Client: Which surface of the target does this antibody Fv cover?

Consultant: The target is an FeS cluster biogenesis domain-containing protein from an Acidobacteriota bacterium. The Fv covers several strands, the side of a helix, an acidic loop and the C-terminal tail. All structures and binding changes here are computed predictions, not laboratory measurements.

Client: Here is the target: MKIDLTPDAAEHLKRDLDGRILRIAFTTGCGGSGYRLASASEPLDGDRVIELDGVRVALDEMAASRLDGAVIIYDAEEDGYSLDHPDAVEAAWCG

And the starting design: VH: EVQLVQSGAEVKKPGSSVKVSCKASGGTFSNSAISWVRQAPGQGLEWMGGIIPFNGATNYAQKFQGRVTITADESTSTAYMELSSLRSEDTAVYYCARRPHPSYYLPEPKVSWGQGTLVTVSS VL: NFMLTQPHSVSESPGKTVTISCTRSSGSIDPDLLYWYQQRPGSAPTTVIYRDGRRPSGVPDRFSGSIDSSSNSASLTISGLKTEDEADYYCQSVDFSTGYVVFGGGTKLTVL

Backbone model:
């Protein structure tokens, strides 16, 4: 499994996470499935943890098996971060 | 940051329809989750439904299923809510509200509210 | 589906502390899906607390949020109460199984 992080995402995430990890989880609900991105203080049991350019990223088992080749990118307009990967498409409304 | 501007107040007769617009500026419209929420005079906030402009996915509260239609136009960064078969109890202020979709990590996820649109249904 | 229950009204004197509760009727309260809004008379709501008790920029630090999983409730606490805090306050969550947004009934805060 290989996940990448753009240089500008790494720069901004180090500051925004302030020592916390970026956790990527596969979730089901709201009539569909998708990936949630959130900060966390610790990985959960069973997470695969990788370090990318000074940022710790934790992926749950399902995300780790599906997101090979994903890139974490910075969206300057939103001042936020998303996944660039074919499988990172939200399928349903979740309020 | 993200600002939502809604269409003006409307007066409608029972049995007619109303379509309220919500134009977003400042921020990415397509990665938003747009909700429509109403508030009758002296009452609380009531969720009607929402849309993800990126893929057009909608969800409607059961109370409004069959009467409400929510759409979005990415080219104008505008969401719409149409409520049909209006009754006097539909008299309310209608708000749009925007938050980033949860597939985005934002350190400070902001919920922005439109200014509200008064819809009065009178015979 | 669940309900969020808030007291109808609370009141307290300037400088004091008030706490507004928000109790979820079924299923576990989720700190990642919990928001608090302030609505002054004649105005649109504004966000004062998002997720796990975090404050948007510009919201005074006398506003705080917390979760008590044993009572399945959230609390909005306003310390150093000011007359400008007089408003209606709503909690909001999401029913993850349906995607529905659920609002609490609202609480009118009066500052005496």

Consultant: H: and L: mark the binder's heavy and light chains, and residues without a prefix belong to the target. Numbering is sequential along each chain, not by an antibody scheme.

Client: What happens with H:Gly50→Lys/H:Leu106→Lys?

Consultant: H:Gly50 in CDR-H2 grazes Trp93 in the tail, and H:Leu106 in CDR-H3 rests on Gly80. The pair is predicted to boost binding greatly and becomes the current lead. H:Lys106 forms a salt bridge with Glu78 and hydrogen-bonds to its backbone, while H:Lys50 brushes Cys94 and Gly95 as the tail contacts rearrange. Positive charge plausibly suits both the acidic loop and the chain's end, though neither mutation can take sole credit.

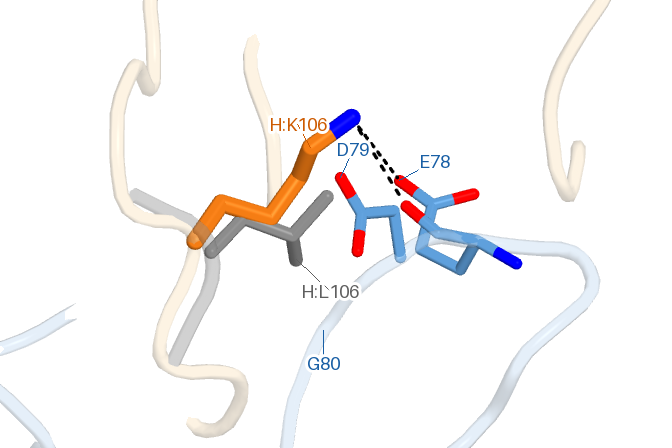
H:Leu106→Lys beside Glu78, Asp79 and Gly80, with the old side chain gray, the new one orange and target residues blue. Only one of the repeated predictions is pictured each time, with dashes for its possible hydrogen bonds; a bond that most other predictions lack is treated as absent in the text.

Client: And H:Phe54→Leu/H:Pro109→Ile, on that background?

Consultant: H:Phe54 in CDR-H2 lies against Val89, while H:Pro109 in CDR-H3 has no stable target contact. The calculation strongly disfavors this variant, so it is dropped. Neither new residue engages the target, and H:Asn55 loses its hydrogen bond to Trp93's backbone. A looser hold on the tail or a less rigid CDR-H3 could be responsible.

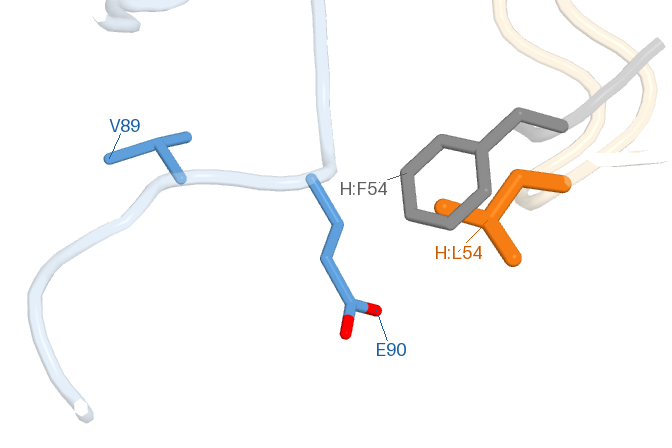
H:Phe54→Leu with Val89 and Glu90.

Client: What about H:Lys50→Gly/H:Arg99→Gly?

Consultant: H:Lys50 sits by the tail's end, where H:Arg99 of CDR-H3 hydrogen-bonds to Gly95's backbone. The change is predicted to diminish binding sharply. That bond disappears, and Trp93 settles against H:Trp47, H:Ile52 and H:Asn59, much as at the start. The two basic side chains may together position the tail.

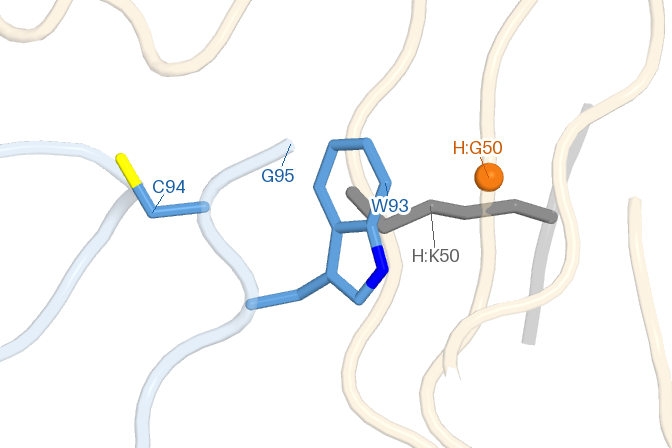
H:Lys50→Gly with Trp93, Cys94 and Gly95.

Client: How does H:Pro107→Asn/L:Gly99→Val fare?

Consultant: H:Pro107 in CDR-H3 leans on Asp16 in the helix, and L:Gly99 in CDR-L3 skims Cys30 and Cys94. This pair is heavily disfavored by the calculation. No reliable binding pose emerges, so lost loop rigidity and crowding by valine are only guesses.

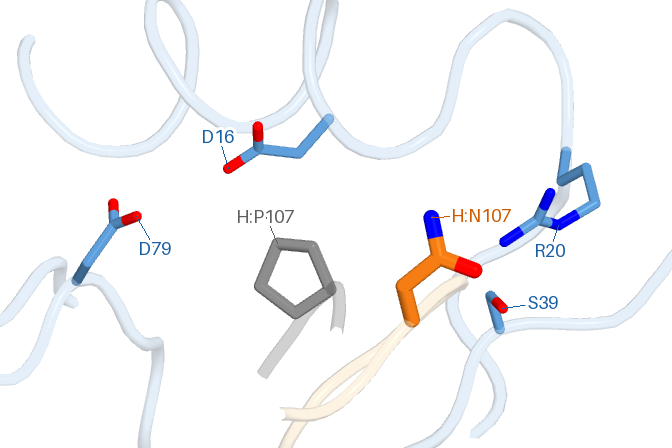
H:Pro107→Asn, laid onto the earlier design's pose, with Asp16, Arg20, Ser39 and Asp79.

Client: And H:Thr28→Ile/H:Pro53→Gly?

Consultant: H:Thr28 in CDR-H1 touches and hydrogen-bonds to Glu78, while H:Pro53 in CDR-H2 makes no lasting contact. The variant is predicted to boost binding and becomes the current lead, retaining both lysines. Neither new residue holds the target steadily, so the contacts do not explain the gain.

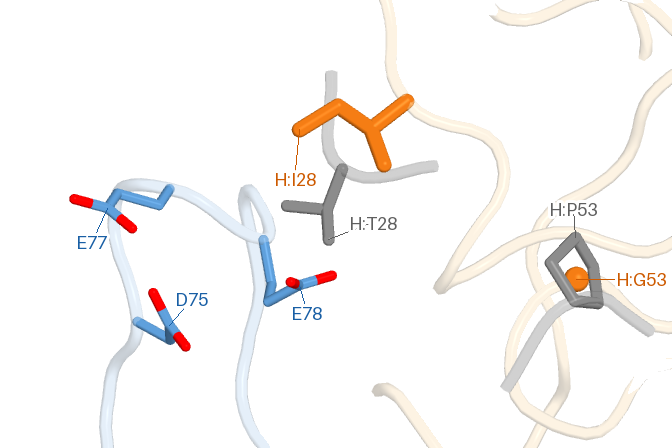
H:Thr28→Ile/H:Pro53→Gly with Asp75, Glu77 and Glu78.

Client: What does H:Pro107→Arg/L:Ser97→Thr do?

Consultant: H:Pro107 now contacts Asp16 and Tyr81, and L:Ser97 in CDR-L3 shares a backbone hydrogen bond with Cys30. Predicted binding is essentially unchanged, so the current lead stays. Arginine still meets Asp16, and threonine keeps the Cys30 bond, probably because that bond needs no particular side chain.

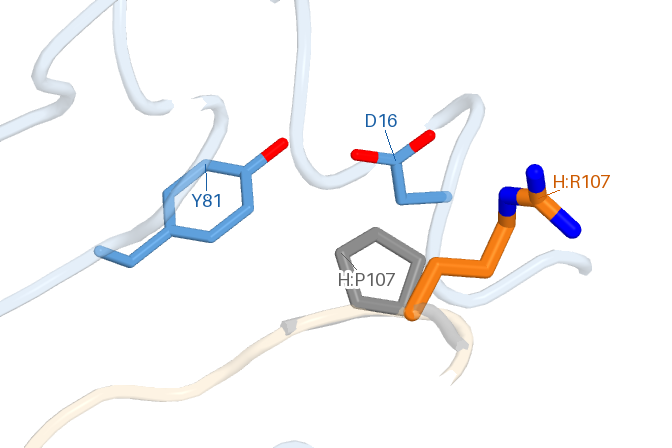
H:Pro107→Arg with Asp16 and Tyr81.

Client: How about H:Ser103→Arg/L:Phe96→Glu?

Consultant: H:Ser103 in CDR-H3 lightly touches Tyr35, Leu37, Tyr81, Ser82 and Trp93. L:Phe96 in CDR-L3 lies against Thr27, Arg36 and Gly95. The calculation strongly disfavors the pair, even though H:Arg103 forms a salt bridge with Glu90 and L:Glu96 with Arg36. These apparently cannot repay the lost aromatic packing, or the cost of fitting arginine into a confined spot.

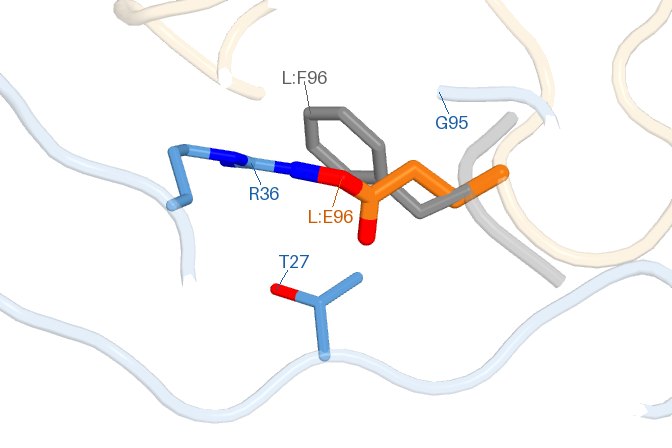
L:Phe96→Glu with Thr27, Arg36 and Gly95.

Client: And H:Tyr104→Phe/H:Lys106→Leu?

Consultant: In CDR-H3, H:Tyr104 rests on Ser82 and H:Lys106 hydrogen-bonds to Glu78's backbone. These mutations are predicted to diminish binding greatly. Phenylalanine still meets Ser82, but leucine touches Glu78 without bonding to it. Losing a positive donor beside the acidic loop is a likely cost, although the missing tyrosine hydroxyl may matter too.

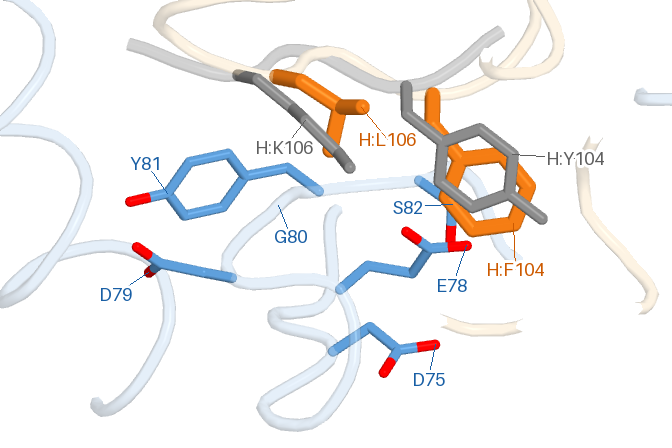
H:Tyr104→Phe/H:Lys106→Leu with Glu78, Asp79, Gly80 and Ser82.

Client: What comes of H:Lys50→Gly/H:Tyr104→Pro?

Consultant: In the current lead, H:Lys50 hydrogen-bonds to Cys94's backbone, and H:Tyr104 covers Ser82. The variant is strongly disfavored by the calculation and cannot be placed on the target with confidence. Glycine cannot supply lysine's bond, and proline might distort CDR-H3.

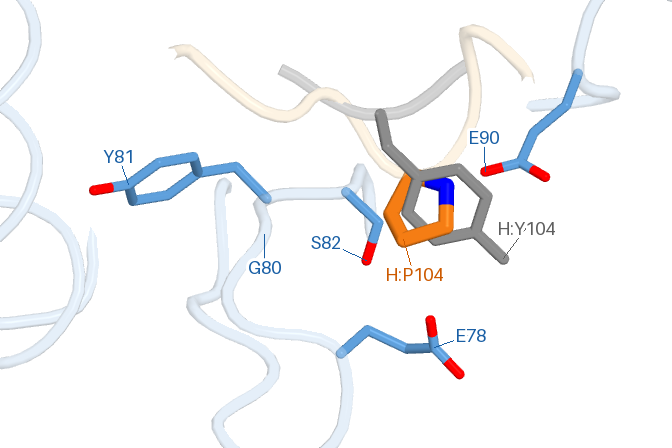
H:Tyr104→Pro with Glu78, Gly80, Tyr81, Ser82 and Glu90.

Client: And H:Asn31→Tyr/H:Pro102→Phe?

Consultant: H:Asn31 in CDR-H1 just reaches Glu78. H:Pro102 in CDR-H3 nestles among Arg36, Trp93 and Gly95, its backbone bonded to Leu37's. The pair is predicted to diminish binding steeply. H:Tyr31 gains contacts with Asp75, Glu78 and Ser82. H:Phe102 keeps Leu37 and Gly95 but loses Arg36 and Trp93, and H:Arg99 releases Gly95. Compact proline may fit better between strand and tail.

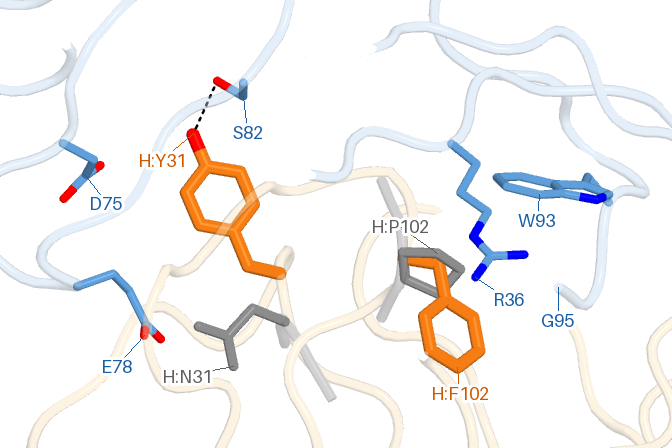
H:Asn31→Tyr/H:Pro102→Phe with Arg36, Asp75, Glu78, Ser82, Trp93 and Gly95.

Client: What about H:Ser103→Asn/H:Tyr105→Val?

Consultant: H:Ser103 makes only glancing contacts. H:Tyr105 in CDR-H3 fills a largely hydrophobic pocket of Leu13, Leu17, Leu22, Leu37, Ala38, Ser39 and Tyr81, and bonds backbone to backbone with Tyr81. The calculation heavily disfavors this variant. Asparagine hydrogen-bonds to Asp79's backbone, but valine reaches only part of the pocket, the Tyr81 bond goes and the pose shifts. This suggests that the large ring anchors the loop.

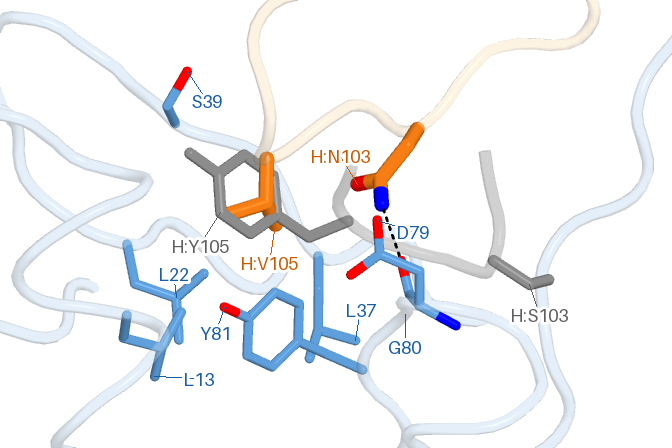
H:Ser103→Asn/H:Tyr105→Val with Leu13, Leu22, Leu37, Asp79 and Tyr81.

Client: And H:Tyr105→Thr/L:Leu33→Ser?

Consultant: H:Tyr105 occupies that pocket, while L:Leu33 in CDR-L1 grazes Gly95. The change is predicted to diminish binding. Threonine retains only Tyr81, serine has no stable partner, and the binder shifts again. A short side chain probably leaves the pocket underfilled.

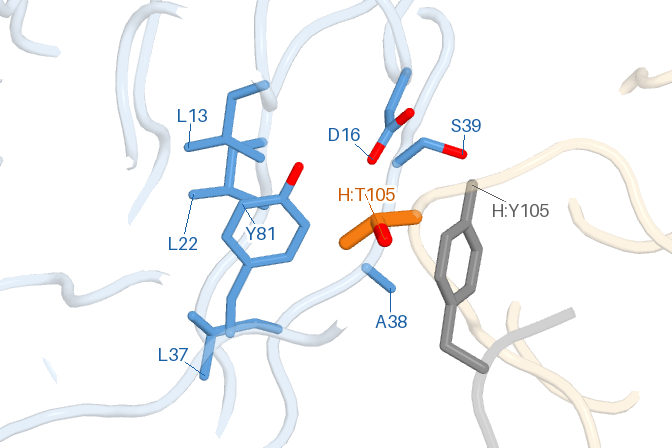
H:Tyr105→Thr, with the old binder laid onto the new pose, near Leu13, Leu22, Leu37 and Tyr81.

Client: How does H:Lys50→Gly/H:Arg99→Gly behave in the current lead?

Consultant: Here the two residues hydrogen-bond to the backbones of Cys94 and Gly95, respectively. Their removal is again strongly disfavored by the calculation. Both bonds vanish and Trp93 moves from H:Pro102's neighbor H:His101 toward H:Trp47, supporting the idea that this pair organizes the tail.

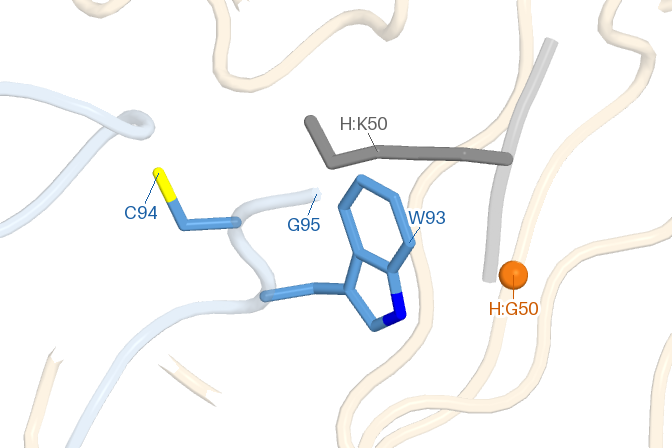
H:Lys50→Gly beside Trp93, Cys94 and Gly95.

Client: What happens with H:Asn31→Arg/L:Phe96→Tyr?

Consultant: H:Asn31 brushes Glu78, and L:Phe96 contacts Thr27, Arg36 and Gly95. The calculation disfavors the variant. Arginine gains a salt bridge with Asp75, and tyrosine keeps the ring's partners while adding Trp93. H:Asn55 loses its bond to Ala91's backbone, but otherwise the contacts offer little explanation.

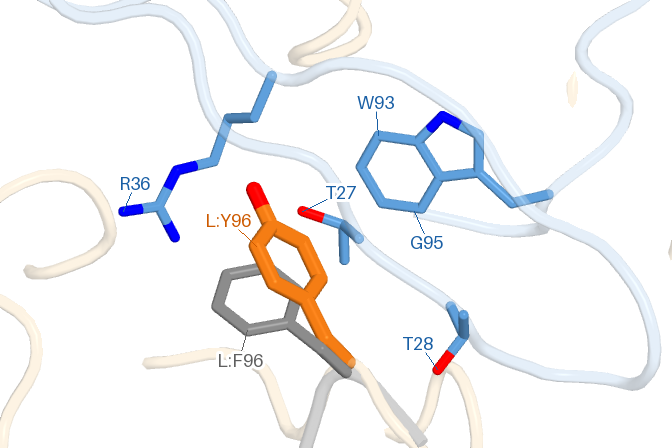
L:Phe96→Tyr with Thr27, Thr28, Arg36, Trp93 and Gly95.

Client: And L:Arg51→Asn/L:Phe96→Lys?

Consultant: L:Arg51 in CDR-L2 hydrogen-bonds to Ser39's backbone, and L:Phe96 sits against Thr27, Arg36 and Gly95. These mutations are predicted to diminish binding. Asparagine loses the bond, and lysine only skims Thr28 and Gly29. The first may be too short, and the second may be repelled by Arg36.

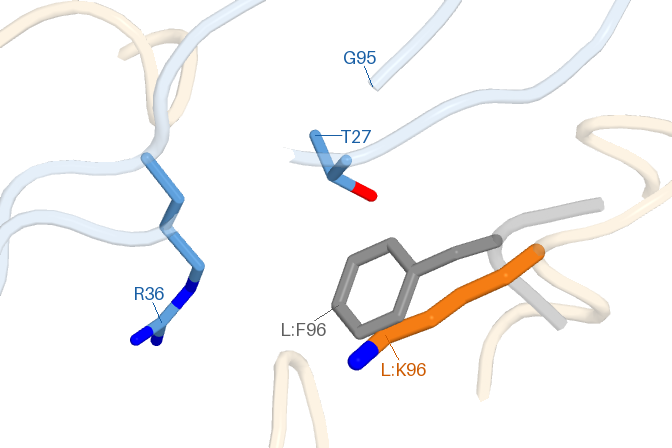
L:Phe96→Lys with Thr27, Arg36 and Gly95.

Client: How about H:Lys50→Gly/L:Phe96→Tyr?

Consultant: H:Lys50 holds Cys94's backbone, while L:Phe96 spans strand and tail. The pair is predicted to diminish binding sharply. Tyrosine hydrogen-bonds to Arg36 and, through its backbone, to Cys30, but the Cys94 bond is gone and Trp93 returns to H:Trp47. Since that rearrangement occurs with H:Arg99 intact, the lysine seems important, though it is not changed alone.

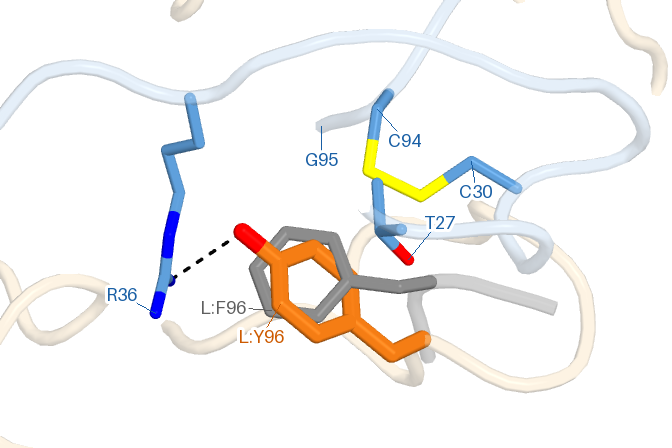
L:Phe96→Tyr with Thr27, Cys30, Arg36, Cys94 and Gly95.

Client: What does H:Asn55→Asp/H:Ser103→Asp do?

Consultant: H:Asn55 in CDR-H2 hydrogen-bonds to the backbones of Ala91 and Trp93, and H:Ser103 sits lightly between strands and tail. The calculation strongly disfavors this variant and yields no trustworthy pose. Aspartate lacks asparagine's side-chain donor, and a charge at H:103 may be poorly accommodated, but both ideas are conjecture.

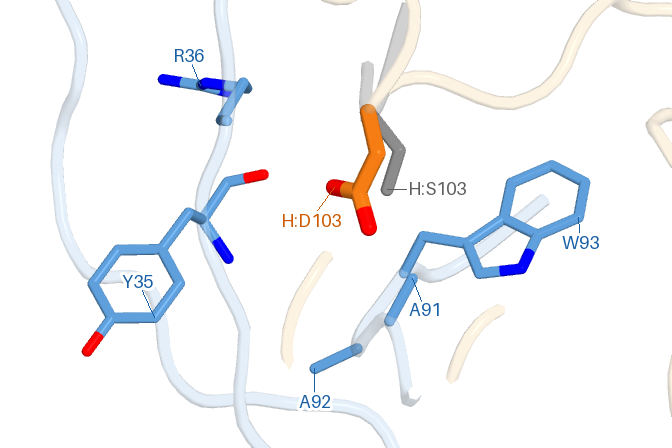
H:Ser103→Asp with Tyr35, Arg36, Ala91, Ala92 and Trp93.

Client: And H:Pro107→Phe/L:Arg51→Leu?

Consultant: H:Pro107 touches Asp16 and Tyr81, and L:Arg51 bonds to Ser39's backbone. The change is predicted to diminish binding greatly, leaving the binder's placement uncertain. Leucine cannot make arginine's hydrogen bond, and a rigid ring at H:107 might crowd a site that accepts flexible arginine.

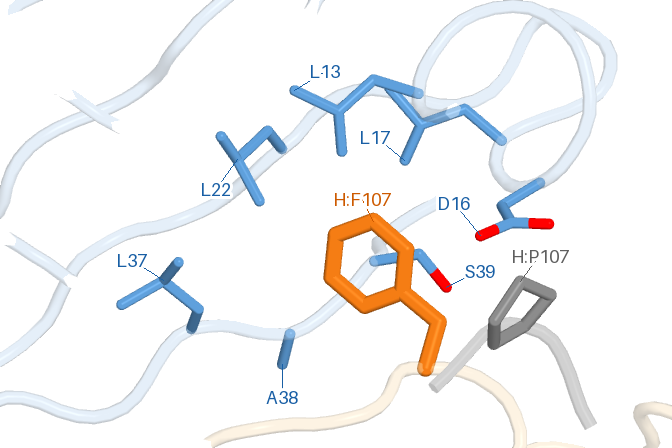
H:Pro107→Phe with Leu13, Asp16, Leu17, Leu22 and Ser39.

Client: Which design comes out best overall?

Consultant: The one carrying H:Thr28→Ile/H:Gly50→Lys/H:Pro53→Gly/H:Leu106→Lys, which together are predicted to boost binding greatly over the start, with a confidently modelled interface.

Its sequence is: VH: EVQLVQSGAEVKKPGSSVKVSCKASGGIFSNSAISWVRQAPGQGLEWMGKIIGFNGATNYAQKFQGRVTITADESTSTAYMELSSLRSEDTAVYYCARRPHPSYYKPEPKVSWGQGTLVTVSS VL: NFMLTQPHSVSESPGKTVTISCTRSSGSIDPDLLYWYQQRPGSAPTTVIYRDGRRPSGVPDRFSGSIDSSSNSASLTISGLKTEDEADYYCQSVDFSTGYVVFGGGTKLTVL

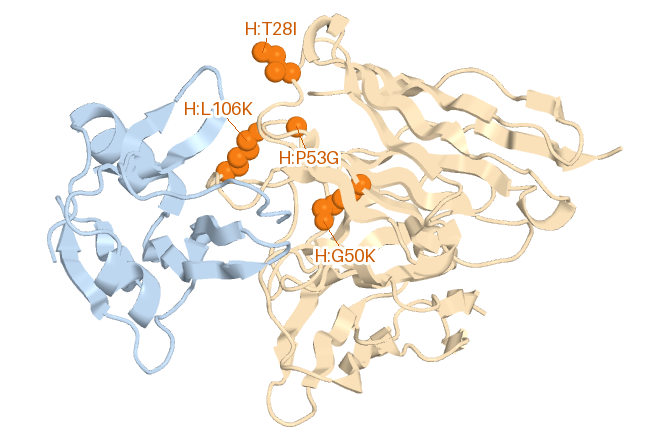
The whole final complex, with the target pale blue, the binder pale orange and side chains that differ from the start as orange spheres.

Client: So what does this target want from a binder?

Consultant: The predictions favor a large aromatic residue at H:105, filling the pocket between helix and strands, with compact H:Pro102 and small, neutral H:Ser103 nearby. They favor hydrogen-bond donors along the tail's backbone, supplied by H:Lys50, H:Asn55 and H:Arg99, and a lysine at H:106 facing the acidic loop. On the light chain, the favored arrangement has L:Arg51 reaching Ser39, and L:Phe96 against Arg36, which also forms salt bridges with L:Asp30 and L:Asp32.

Because the mutations come in pairs, each assignment is an inference. Still, the predictions argue against shrinking the pocket residue, removing the tail's donors, or putting charge at H:103 or L:96. They also warn against trading existing packing and backbone bonds for a new salt bridge.